# Antibody mutations against the transcription factor Pcc1

The target is the transcription factor Pcc1 from Candidatus Marsarchaeota group 2, possibly a single domain of it.

Target sequence: MYSKRMVRRLWPSPSEVCSVSTSTLGLTEVDAELCVHMVSPAQAESVYWAVLPEVETWPRGATSVRLTLSGSTVCAYIHATRISDMRAALNSVGSWLHVAATLLGEVA

Starting antibody Fv, numbered sequentially along each chain: VH: QVQLQQPGAELVKPGASVKLSCKASGYTFSFDHINWVKQRPGQGLEWIGNVIPYNGATNYNEKFKNKATLTVDTSSSTAYMQLSSLTSDDSAFYYCVRAVNLIEYYWGQGTLVTVSA VL: EIVMTQAAPSVPVTPGESVSISCRSSKSLLNIGGILRLNWFLQRPGQSPQLLIYRASNHESGVPDRFSGSGSETAFTLRTSRVEAEDVGVYYCMQVRVLLHTFGSGTKLELK

All structures and binding effects described here are computer predictions, not measurements.

## Light Val96→Gly

What happens when light Val96, in CDR-L3, loses its side chain?

The result is a large predicted loss, and the parent stays. Valine only grazes target Trp49, yet with glycine the antibody cannot be placed reliably on the target. So slight a contact hardly explains this. Valine may instead support the shape of the loop, which glycine would make more flexible.

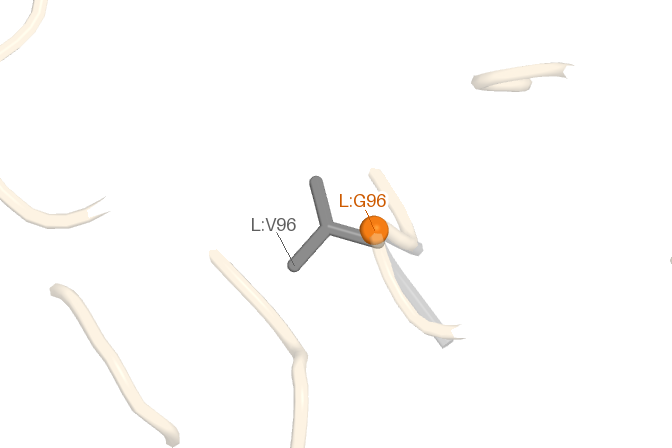
Light Val96→Gly laid onto the parent's pose, with the old side chain gray, the new one orange and no target residue (blue in these close-ups) near enough to draw. These views use one predicted model apiece and draw its polar contacts as dashes; only those that persist from model to model count as bonds in the text.

## Light Arg97→Ala

How does the antibody fare with alanine in place of light Arg97, also in CDR-L3?

Predicted affinity is higher, and this mutant becomes the parent. Both side chains only brush target Trp49, and the new contacts appear elsewhere. Heavy Phe31 reaches target His79, heavy Asn101 meets target Glu56, and the backbone of heavy Leu102 forms a hydrogen bond to that glutamate. Removing a long, charged side chain may let the heavy chain settle more closely.

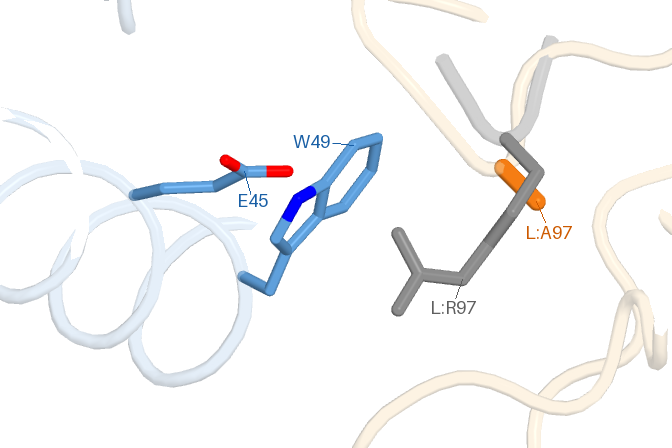
Light Arg97→Ala, with target Glu45 and Trp49.

## Light Gly33→Phe

What does an aromatic ring do at light Gly33, in CDR-L1?

The modelled interaction gets weaker, so glycine is kept. Glycine has no lasting contact with the target, whereas phenylalanine lies against target Trp49, Ala50 and Leu104. However, light Asn31 and Ile32 both lose target Trp49, and heavy Phe31 loses target His79. The ring seems to displace its neighbours, costing more than it adds.

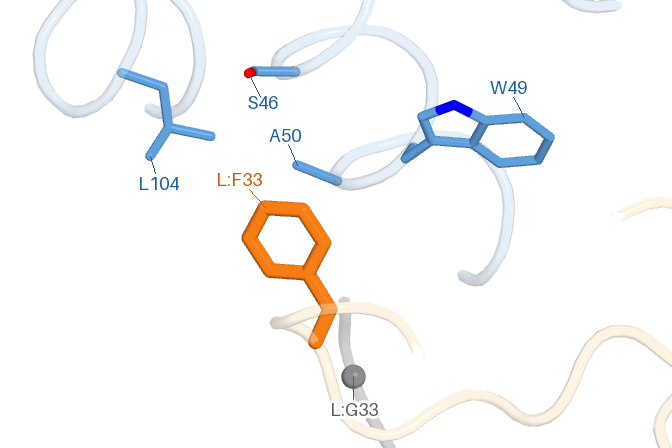
Light Gly33→Phe, with target Ser46, Trp49, Ala50 and Leu104.

## Light Ile32→Phe

What if phenylalanine replaces light Ile32, in the same loop?

This gives a predicted gain, and the mutant is the new parent. Isoleucine rests against target Trp49 and Ala50, and phenylalanine has the same partners. The ring may fit this nonpolar helix surface better, though the contacts alone do not show why.

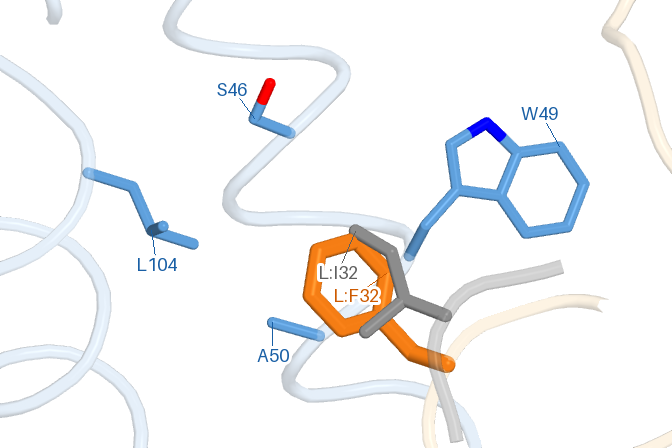
Light Ile32→Phe, with target Ser46, Trp49, Ala50 and Leu104.

## Heavy Phe31→Tyr

What is the effect of adding a hydroxyl to heavy Phe31, in CDR-H1?

Predicted affinity is lower, and the parent is retained. Phenylalanine lies across target Asp31, Arg66, Tyr77 and His79, all on strands, while tyrosine keeps only target Tyr77. Heavy Asp32 also loses its packing against target Arg66, and heavy Ile52 shifts from target Tyr77 to Thr68. A new hydrogen bond from heavy Tyr54 to target Glu33 does not compensate. The hydroxyl probably cannot fit without moving the ring.

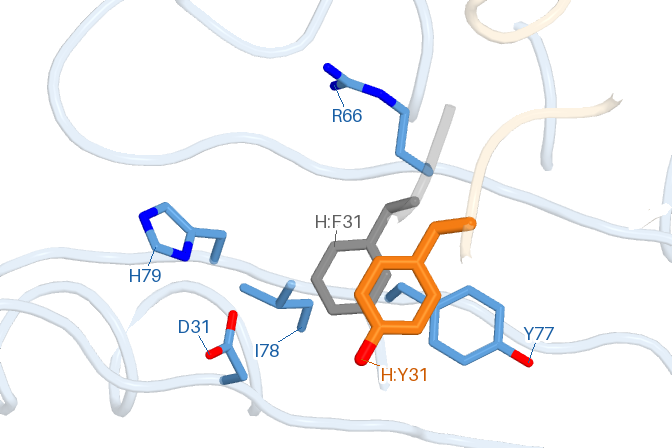
Heavy Phe31→Tyr, with target Asp31, Arg66, Tyr77, Ile78 and His79.

## Light Arg55→Asn

How does asparagine compare with arginine at light position 55, in CDR-L2?

The modelled interaction gets much weaker, and arginine stays. In the parent it leans against target Glu56 and forms a salt bridge with it, but the mutant has no dependable binding pose. Asparagine is shorter and uncharged, so the broken ion pair is the likely cause.

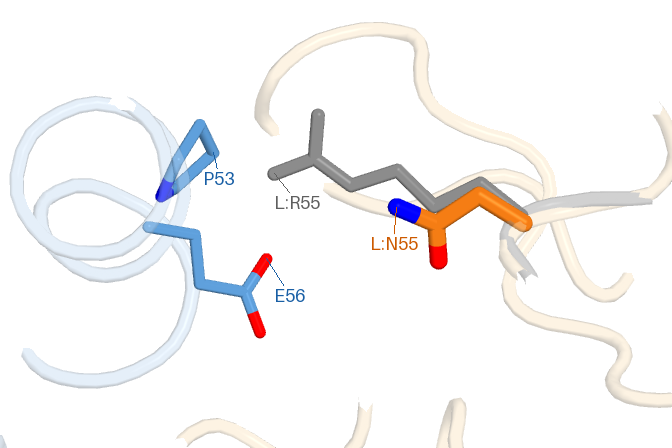
Light Arg55→Asn laid onto the parent's pose, with target Pro53 and Glu56.

## Light Leu99→Thr

What follows when light Leu99, in CDR-L3, becomes threonine?

A large predicted loss follows, and the mutation is dropped. Leucine touches both target Glu45, on a helix, and target Leu69, on a strand. Threonine holds on to neither, suggesting that this spot needs a longer nonpolar side chain.

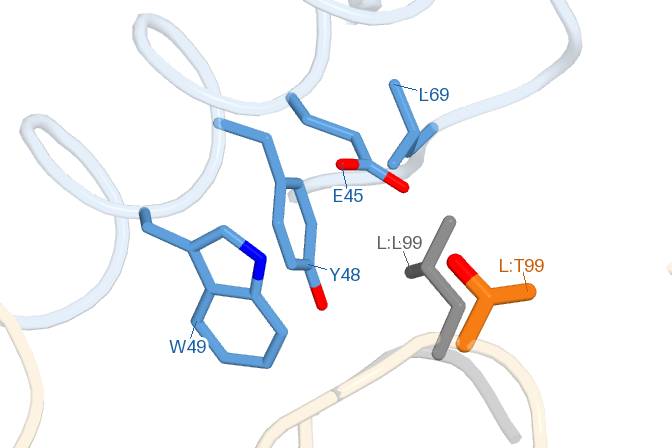
Light Leu99→Thr, with target Glu45, Tyr48, Trp49 and Leu69.

## Light Val98→Ser

What does serine do in place of the neighbouring light Val98?

Predicted affinity falls, so the parent stands. Valine and serine both just skim target Trp49, and light Phe32 even gains a contact with target Leu104. The contacts do not account for the outcome, but a small polar residue may support the loop less well.

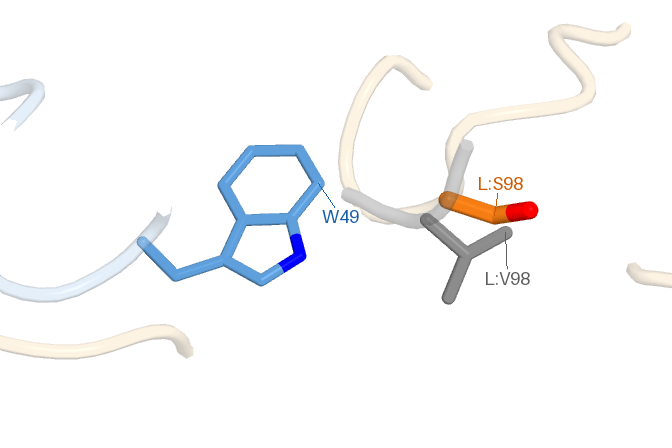
Light Val98→Ser, with target Trp49.

## Light Val98→Met

And how does methionine fare at that position?

Predicted affinity is about the same, and valine is kept. Methionine also makes only glancing contact with target Trp49, and light Phe32 again reaches target Leu104. Together, the serine and methionine mutants suggest that nonpolar character matters more here than exact shape.

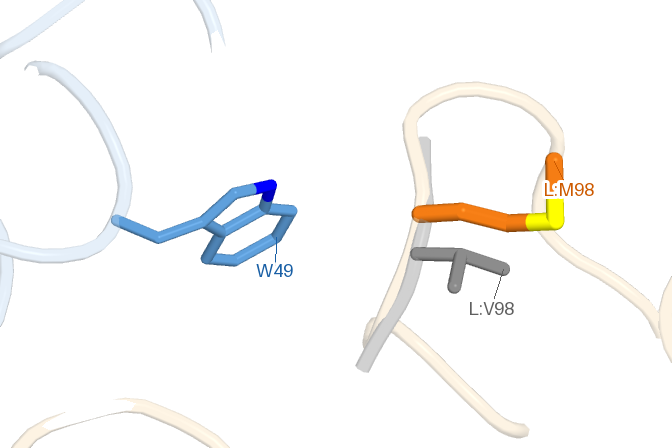
Light Val98→Met, with target Trp49.

## Light Arg37→Ser

What happens when light Arg37, in CDR-L1, is shortened to serine?

Predicted affinity is far lower, and the parent is unchanged. Arginine sits against target Leu52 and forms a salt bridge with target Glu56. With serine, no convincing complex emerges. The mutation removes both reach and charge, and the result suggests that light Arg55 cannot make up for them alone.

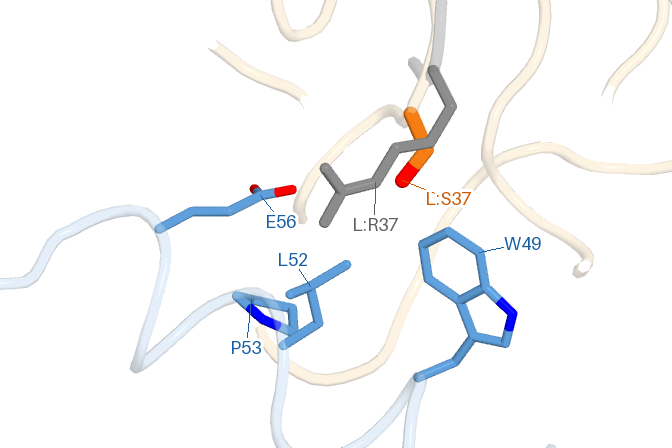
Light Arg37→Ser, with target Trp49, Leu52, Pro53 and Glu56.

## Heavy His33→Arg

How does arginine perform in place of heavy His33, in CDR-H1?

The modelled interaction hardly changes, and histidine remains. Histidine rests on target Thr68, while arginine only brushes target Thr68 and Leu69. Neither of these offers a negative charge to pair with, and the looser contact appears to cost little.

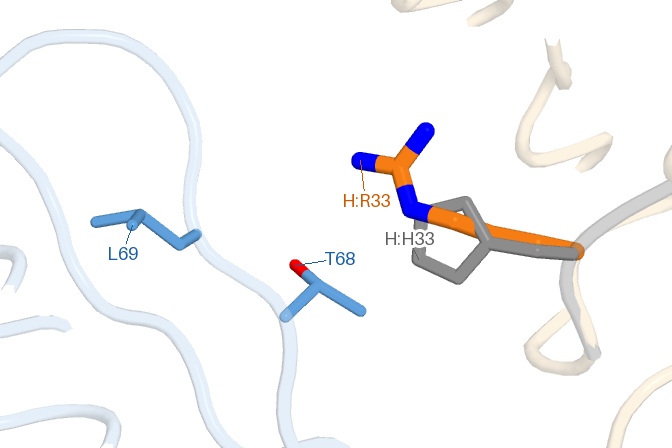
Heavy His33→Arg, with target Thr68 and Leu69.

## Heavy Asn59→Val

What comes of exchanging heavy Asn59, in CDR-H2, for valine?

The mutant shows a large predicted loss and is set aside. Asparagine lightly touches target Leu69, and valine makes no persistent contact. Further away, heavy Asn101 loses target Leu52 and Glu56, and the backbone hydrogen bond from heavy Leu102 to target Glu56 disappears. The branched, nonpolar replacement may therefore disturb how CDR-H3 sits.

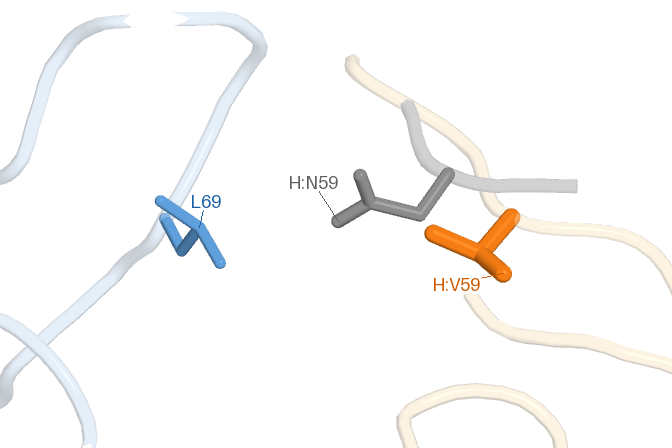
Heavy Asn59→Val, with target Leu69.

## Heavy Val100→Lys

What does lysine do at heavy Val100, in CDR-H3?

It makes the modelled interaction much weaker, so valine stays. Valine nestles against target Arg66, whereas the mutant finds no trustworthy pose. Lysine would bring a longer, positive side chain to an arginine that already has heavy Arg98 nearby. Repulsion and crowding are both plausible causes.

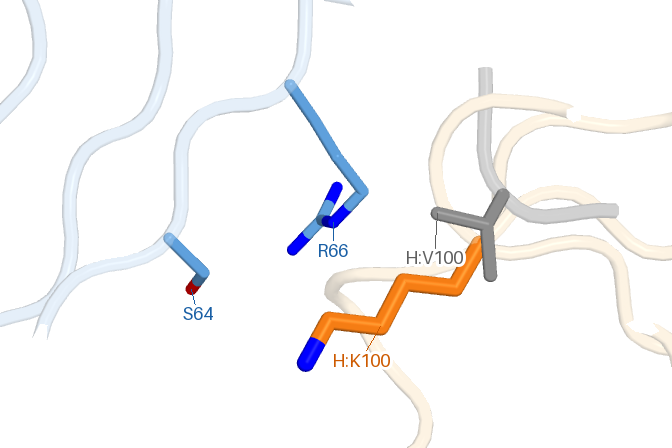
Heavy Val100→Lys laid onto the parent's pose, with target Ser64 and Arg66.

## Heavy Tyr106→Phe

What if heavy Tyr106, in CDR-H3, gives up its hydroxyl?

There is no clear predicted change, and the parent is kept. Neither ring stays in contact with the target, so the hydroxyl seems to contribute little.

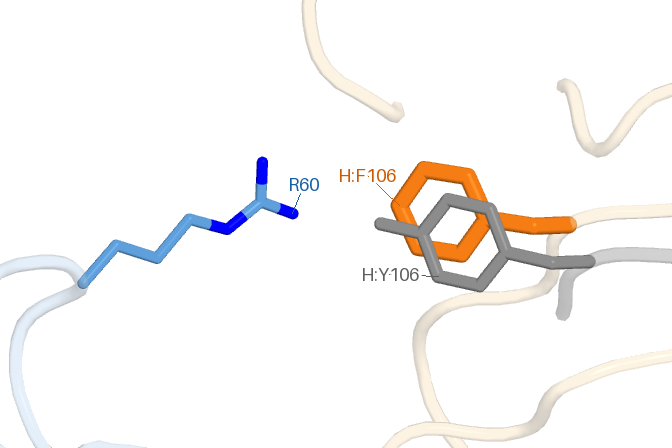
Heavy Tyr106→Phe, with target Arg60.

## Light Phe32→Pro

How does proline compare with the phenylalanine now at light position 32?

Predicted affinity is essentially level, and phenylalanine stays. Proline keeps the contacts with target Trp49 and Ala50, while heavy Glu104 adds packing against target Arg60. An aromatic side chain thus seems unnecessary. Either ring may suit this surface, or proline may make up for its size by stiffening the loop.

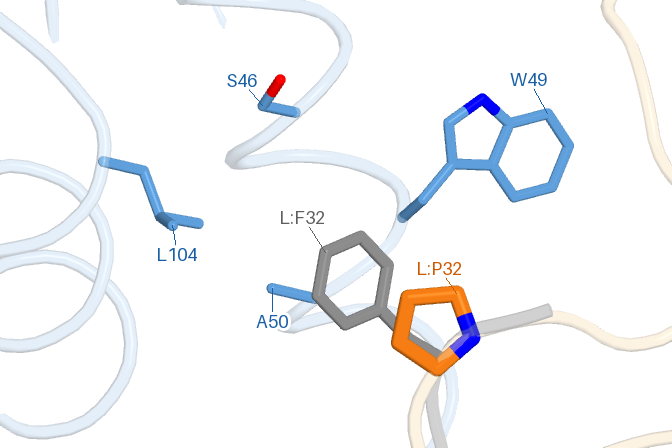
Light Phe32→Pro, with target Ser46, Trp49, Ala50 and Leu104.

## The best design and what Pcc1 asks of a binder

The best design carries light Arg97→Ala and light Ile32→Phe. Its predicted affinity is higher than that of the starting antibody, and its modelled interface is moderately confident.

Final sequence: VH: QVQLQQPGAELVKPGASVKLSCKASGYTFSFDHINWVKQRPGQGLEWIGNVIPYNGATNYNEKFKNKATLTVDTSSSTAYMQLSSLTSDDSAFYYCVRAVNLIEYYWGQGTLVTVSA VL: EIVMTQAAPSVPVTPGESVSISCRSSKSLLNFGGILRLNWFLQRPGQSPQLLIYRASNHESGVPDRFSGSGSETAFTLRTSRVEAEDVGVYYCMQVAVLLHTFGSGTKLELK

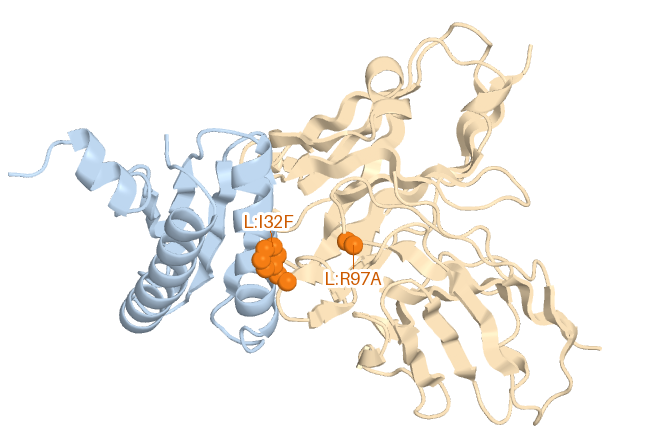
The whole final complex, with the target pale blue, the antibody pale orange and the side chains that differ from the start as orange spheres.

On the target's helical surface, the predictions favor arginines at both light 37 and light 55, paired with target Glu56. They also favor nonpolar cover for target Trp49 and Ala50, from phenylalanine or proline at light 32, with glycine rather than a bulky ring at light 33. In CDR-L3, they prefer valine at light 96, alanine over arginine at light 97, valine or methionine at light 98, and leucine at light 99 to reach target Glu45 and Leu69.

On the target's strands, the predictions favor phenylalanine over tyrosine at heavy 31 and a compact, uncharged valine at heavy 100, both against target Arg66. Asparagine is preferred to valine at heavy 59, while heavy 33 and heavy 106 tolerate the replacements tried. Other modelled contacts are not tested by mutation: salt bridges from heavy Asp32 to target Arg66 and from heavy Glu104 to target Arg60, hydrogen bonds from heavy Asn101 to the backbone of target Val65 and Leu67, and heavy Leu102 against target Trp49 and Leu52.

The predictions argue against removing positive charge beside target Glu56, adding it beside target Arg66, or trimming the nonpolar side chains of CDR-L3. They also warn against assuming that a residue with little target contact is free to change, as light Val96 and heavy Asn59 show.